# An antibody Fv against a DjlA-domain protein from Desulfatibacillum

How does an antibody grip a surface that mixes negative charge with small nonpolar patches? Carboxylates need polar partners to make up for the water they lose, while nonpolar groups need a close fit. Our target, a co-chaperone DjlA N-terminal domain-containing protein from Desulfatibacillum, poses both problems at a site formed by a helix and a cysteine-rich loop region.

Target sequence: MNENDVVACLANVLMIAGSDNKFTLQEQEIVEWVRLELGADDALLEQAVALVHGGNYQITPAGRFSDQVRNLEDMLLVSMADNTLAAEEKKEILHFAQQLKLTQDQINRMLAQTKALLKGVGRRCNACGTSLDPSDNFCTECGAKIQ

Starting Fv: VH: DVQLQESGPSLVKPSQTLSLTCSVTGDSVTSDVWSWIRKFPGNRLEYMGYVDHDGDTFYNPSLKSRISITRDTSKNQYYLDLNSVTTEDTATYYCANLAKSYWGQGTLVTVSA VL: DIVLTQSPATLSVTPGNSVSLSCRASQSVRNKLHWYQQKSHESPRLLIKAASTRESGIPSRFSGSGSGTDFTLSINSVETEDFGMYFCQQREDRPFTFGGGTKLEIK

Computed backbone of the complex, before any changes:
Amino acid sequence: MNENDVVACLANVLMIAGSDNKFTLQEQEIVEWVRLELGADDALLEQAVALVHGGNYQITPAGRFSDQVRNLEDMLLVSMADNTLAAEEKKEILHFAQQLKLTQDQINRMLAQTKALLKGVGRRCNACGTSLDPSDNFCTECGAKIQ
Amino acid sequence: DVQLQESGPSLVKPSQTLSLTCSVTGDSVTSDVWSWIRKFPGNRLEYMGYVDHDGDTFYNPSLKSRISITRDTSKNQYYLDLNSVTTEDTATYYCANLAKSYWGQGTLVTVSA
Amino acid sequence: DIVLTQSPATLSVTPGNSVSLSCRASQSVRNKLHWYQQKSHESPRLLIKAASTRESGIPSRFSGSGSGTDFTLSINSVETEDFGMYFCQQREDRPFTFGGGTKLEIK
């Protein structure tokens, strides 16, 4: 993905994170995880924040299909972070999924996978104390097993 | 401030065991993960393994039959033993805590007849 | 083991100019790619963690980008204290591995 696509992916997640007028610690951790997964530096995140704060940004698919599917998963993860899915967030997420032509079965599987990942958000390594990625089997900071 | 300091012989004969000590000050070897890393002539770095807060270890498979990493919590030290060394084990050996980015200054060990 | 290939092996630059150093992984390491600086007679110093997060105390002229298999360390307006060796390290899979290094030297 180019930098404009990366900014769009970040902006899409930020649109969902801020939609209930709360920016929880868990949402902040998810946004940071997404930034790192996309390979974005702080400057690109700042651009995405500025784009969203401009007030005219609309959630837009960016990159190739696999990038767009990942971006949808990230939006779902942040929307579920406070255990609620607001009606406005649900509408925006469903519209994005429809643009990807995902079936209801595919969406349902994605929701189940996202719910499982959410259980891992906020975990810390017992050895080094660093924040763990939800999907990791060992700590990628120190190498210790996750048990 | 956390400090790591390697100590041990600078010269080891082939077929012997290379034994090094890392002395840790400012942190405890009973927490976190404590690693050994070596740099060969020509600037190639190799991760050797670790001992963690529970005393569990990980060893690079390339060294598994020859390497042992242990600790002494009363001295706040951890150790490297590398058995059956050859001249190919000549390197600068570092003790390190990767999660906090602490490194010892390194100690050159030459394996020579 | 995941192989990291750094290029170029040597990069000659006049102070004040900008440079980019490349690190390529033999398979995806996601964002688990770190950059180190090592000067003569010193231990490695972490510059960038997780592809793009600058460590505390590292000057803003250093930045990292990339994900998956293709990573870049950028140094804007190189200063004389920046000359030395630069290594990438992956922590996606054990054993952790390092690239072969790029020597940054004065032109």

Every complex here is a computer model, so the binding outcomes are predictions too, with nothing measured. Numbering runs sequentially along each chain. Antibody residues are marked heavy or light, and the others belong to the target. Each design is compared with the baseline, the best design up to that point.

## Heavy V33P and light N31V

What happens with proline in CDR-H1 and valine in CDR-L1? The pair is predicted to diminish binding. In the baseline, heavy V33 rests against target C142, while light N31 touches L36 and E37 and hydrogen-bonds to the L36 backbone. The variant cannot be placed reliably. Proline constrains the backbone and valine lacks a polar side chain, so either could be responsible. Neither is kept.

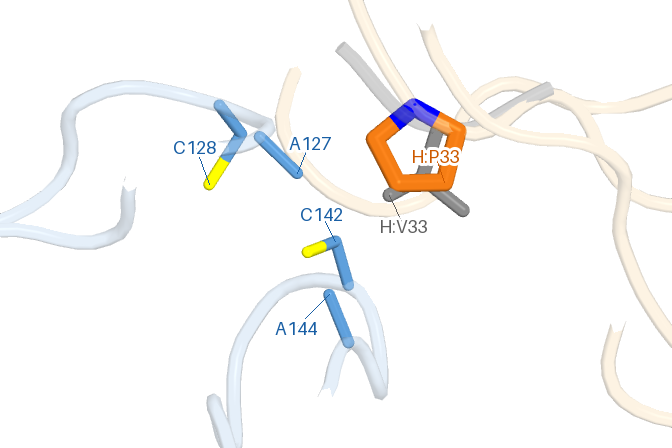
Heavy V33P near A127, C128, C142 and A144, with the old side chain gray, the new one orange and target residues blue. In every panel, a dashed line is a polar contact in that particular model; some don't hold up in repeat predictions, and the text doesn't count them.

## Heavy V29I

Does an extra methylene matter at this CDR-H1 position? The replacement is predicted to be harmless, scoring about level with the baseline. Neither valine nor isoleucine makes lasting contact with the target, which probably explains the indifference. Valine stays.

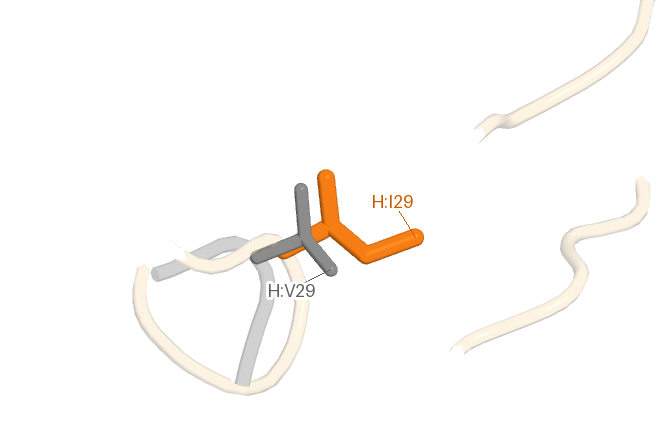
Heavy V29I, with no target residue near enough to draw.

## Heavy Y50F and light R94K

What about removing a hydroxyl in CDR-H2 and exchanging positive side chains in CDR-L3? Together they give a predicted gain. Heavy F50 still lies against target G143, but gives up tyrosine's hydrogen bond to that backbone and its contact with A144. Light K94, like the arginine, touches F138 and G143 and bonds to the G143 backbone.

Elsewhere, heavy A99 reaches E141, light R30 hydrogen-bonds to S135, and light K32 forms a salt bridge with D136, while light K49 loses its bridge to E141. The benefit may come from this wider adjustment, and neither replacement can be credited alone. Both enter the baseline.

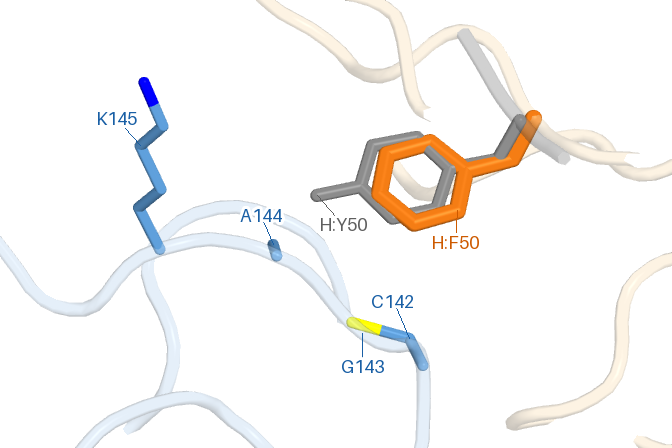
Heavy Y50F beside target C142, G143, A144 and K145.

## Heavy V33I

How does isoleucine fare at heavy position 33? It scores below the baseline, and the model no longer settles on a binding arrangement. Valine's contact with target C142 may leave little room for another carbon. Valine is retained.

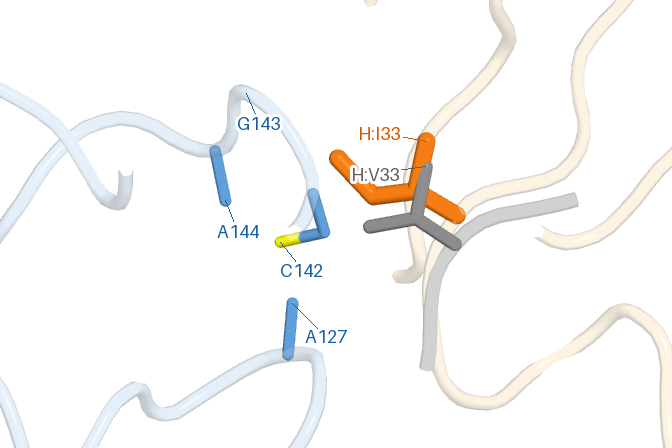
Heavy V33I among target A127, C142, G143 and A144.

## Heavy V33P and light N31L

What if the proline comes with leucine in CDR-L1? The result is a large predicted loss. Heavy V33 covers target C142 and light N31 touches L36, but the variant's placement is too uncertain to assign new contacts. Leucine might seem a natural partner for L36, yet the accompanying proline prevents us from judging it. The baseline stands.

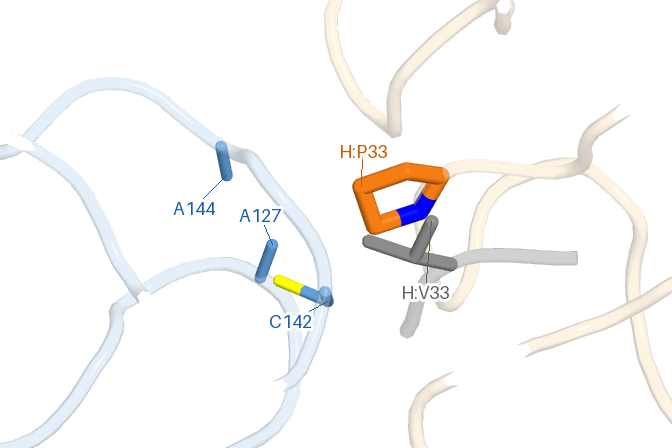
Heavy V33P with target A127, C142 and A144.

## Light R30G

What does trading a CDR-L1 arginine for glycine do? It is predicted to diminish binding. Light R30 forms salt bridges with target D133 and D136 and a hydrogen bond with S135. Glycine has no side chain to offer these partners and may also loosen the loop. No dependable complex emerges, and arginine stays.

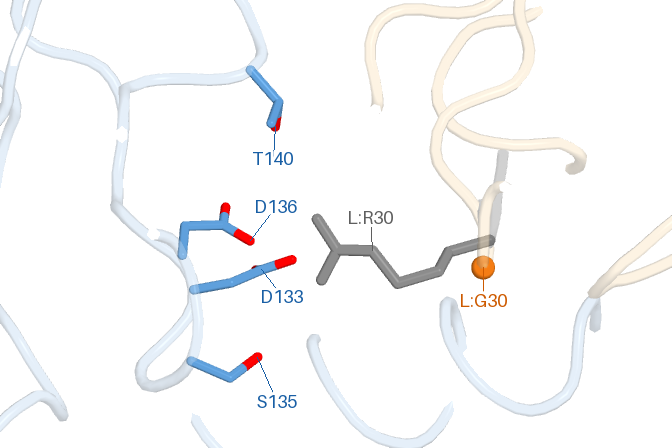
Light R30G facing target D133, S135, D136 and T140.

## Light D93S

How does serine compare with aspartate in CDR-L3? It is predicted to be very harmful, leaving the antibody without a well-defined position on the target. Light D93 only grazes F138, so its target contacts do not explain the loss. It might support its own loop, but that is conjecture. The replacement is dropped.

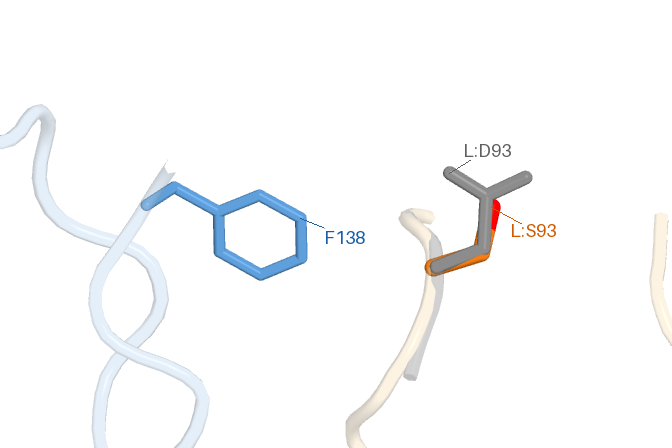
Light D93S near target F138, with the variant laid onto the earlier design's pose.

## Heavy S31R and heavy F50N

What follows from arginine in CDR-H1 and asparagine in CDR-H2? This design scores below the baseline and yields no trustworthy arrangement. Heavy S31 merely brushes target A127, while heavy F50 lies against G143. Asparagine removes a flat ring suited to covering glycine, and arginine adds bulk and charge at the interface's edge. Their effects cannot be separated, and both are discarded.

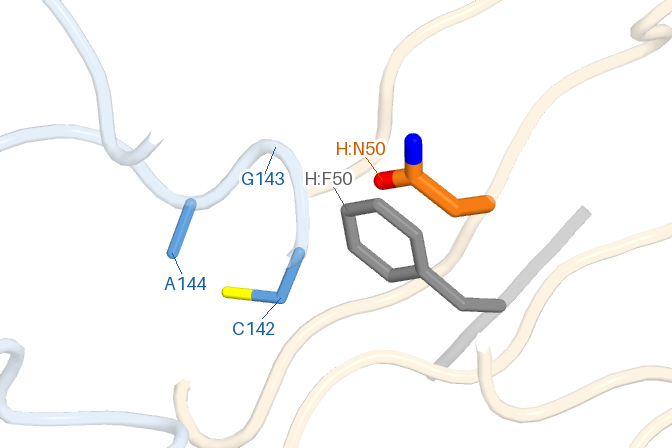
Heavy F50N beside target C142, G143 and A144.

## Light R30S and light D93L

What if both light loops exchange a charged residue for a neutral one? A large loss is predicted, with the binding geometry unresolved. Serine cannot reproduce light R30's salt bridges to target D133 and D136, and leucine displaces the aspartate that skims F138. Each position has already suffered from a single replacement, so both may contribute. The baseline is unchanged.

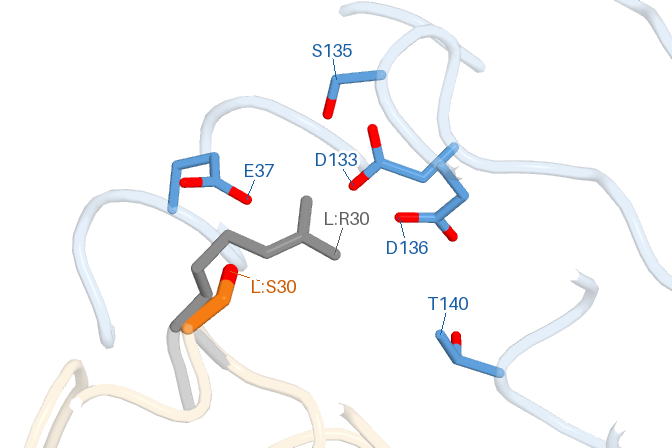
Light R30S near target E37, D133, S135, D136 and T140, with the variant superimposed on the earlier design's pose.

## Heavy A99Y

What does an aromatic ring do in CDR-H3? It is predicted to diminish binding sharply. Heavy A99 sets its methyl group against target C128 and E141, whereas the tyrosine variant finds no convincing placement. The space is probably too small for a ring, and alanine remains.

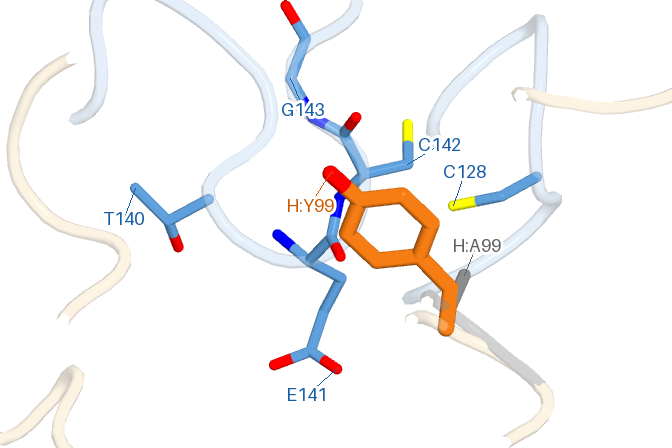
Heavy A99Y among target C128, T140, E141, C142 and G143, with the variant overlaid on the earlier design's pose.

## Light N31Y

And an aromatic ring in CDR-L1? This replacement is predicted to boost binding greatly. Light N31 touches only target L36 in the baseline. Tyrosine lies against both L36 and E37 and hydrogen-bonds to D133, although light S52 loses contact with D41.

The ring can cover nonpolar atoms on the helix while the hydroxyl reaches a carboxylate in the loop. Joining these two parts of the site plausibly explains the gain, and light Y31 is carried forward.

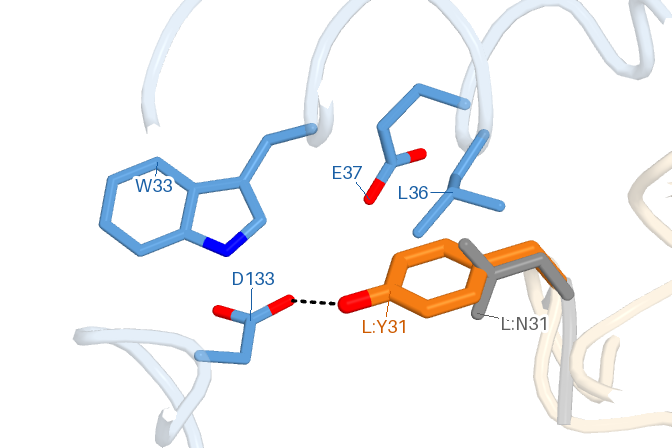
Light N31Y with target W33, L36, E37 and D133.

## Light E92S

How does serine compare with glutamate in CDR-L3? It is predicted to be helpful. Light E92 only skims target F138 and T140, and serine keeps just the faint F138 contact. Meanwhile, light R30 gains a salt bridge with E37. Removing a negative charge may ease repulsion from this acidic site or free the arginine. Light S92 joins the baseline.

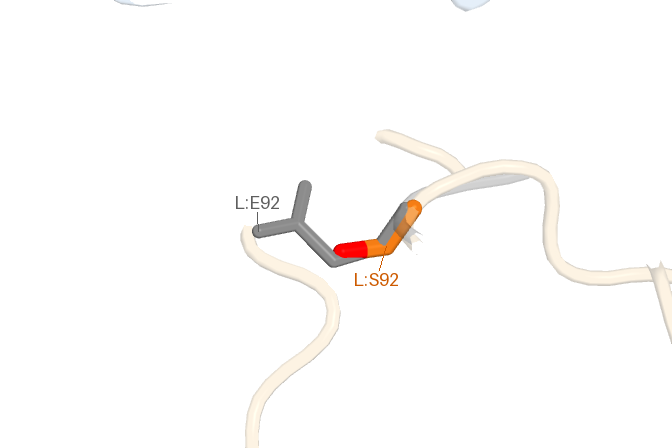
Light E92S, with no target residue within drawing distance.

## Heavy A99I

What about a branched aliphatic side chain in CDR-H3? Isoleucine scores far below the baseline. Alanine's fit against target C128 and E141 gives way to an uncertain complex. Since tyrosine also brings a large predicted loss, size is the likeliest common cause. Alanine is kept.

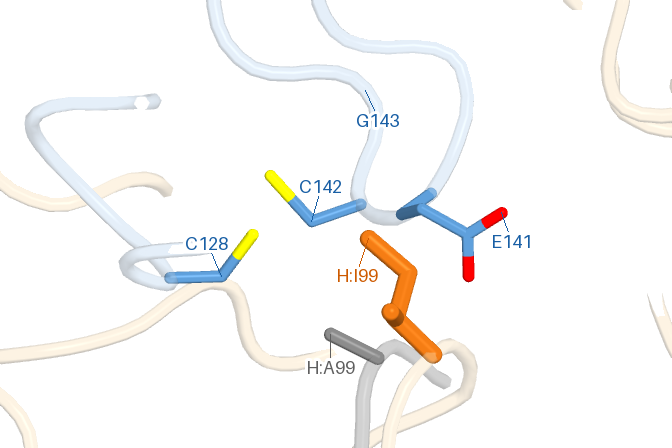
Heavy A99I near target C128, E141, C142 and G143, with the variant placed on the earlier design's pose.

## Light D93S alongside light S92

How does this replacement behave now that its neighbor is serine? Once more, the predicted loss is large. Aspartate's glancing contact with target F138 disappears, and serine makes no persistent contact of its own. So small a difference hardly explains the outcome, but it shows that adjacent acidic residues can play very different roles. Light D93 stays.

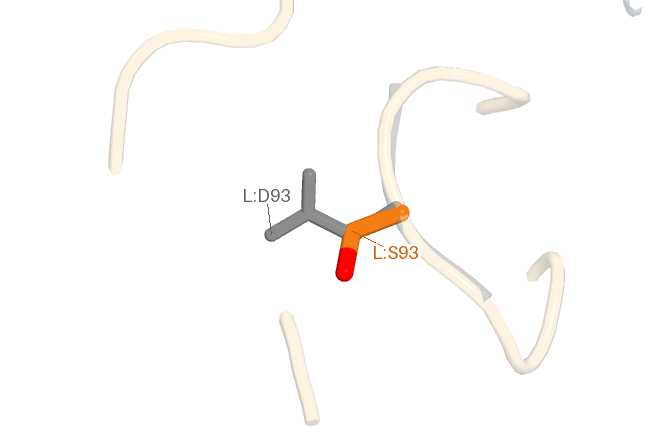
Light D93S, with the old binder laid onto the new pose and no target residue close enough to draw.

## The resulting antibody

The best design combines heavy Y50F with light N31Y, E92S and R94K. It is predicted to bind far better than the starting Fv, and its interface is modeled with confidence.

Final Fv: VH: DVQLQESGPSLVKPSQTLSLTCSVTGDSVTSDVWSWIRKFPGNRLEYMGFVDHDGDTFYNPSLKSRISITRDTSKNQYYLDLNSVTTEDTATYYCANLAKSYWGQGTLVTVSA VL: DIVLTQSPATLSVTPGNSVSLSCRASQSVRYKLHWYQQKSHESPRLLIKAASTRESGIPSRFSGSGSGTDFTLSINSVETEDFGMYFCQQRSDKPFTFGGGTKLEIK

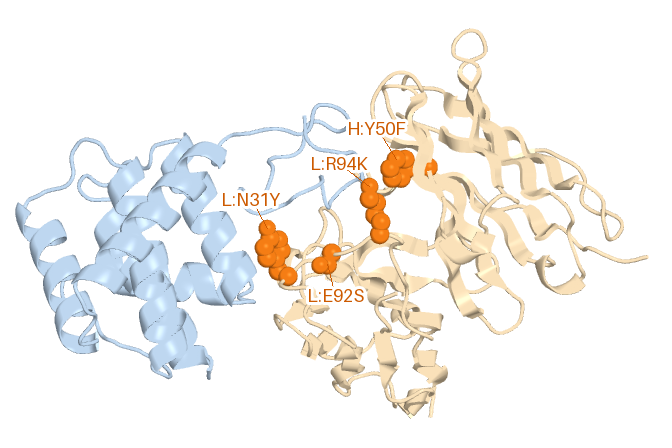
The whole final complex, with the target pale blue, the antibody pale orange and side chains that differ from the start as orange spheres.

## What does this target want from a binder?

The predictions favor positive side chains facing the target's carboxylates. Light R30 pairs with E37, D133 and D136, light K32 with D133 and D136, and light R91 with E141, though only R30 is tested by replacement. They also favor tyrosine at light 31, covering W33, L36 and E37 while bonding to D133. Light S52 and T53 add hydrogen bonds to R35.

At the cysteine-rich loop, the models favor compact side chains: heavy V33 against C142 and heavy A99 against C128 and E141. Heavy D32 bonds backbone to backbone with A127, and the rings of heavy F50 and light F96 cover G143. Light K94 bonds to the G143 backbone, although its benefit is seen only together with heavy F50.

The predictions argue against enlarging heavy 33 or 99, or stripping the positive side chain from light 30. They prefer serine to glutamate at light 92, but favor keeping aspartate at light 93, however little of the target it touches.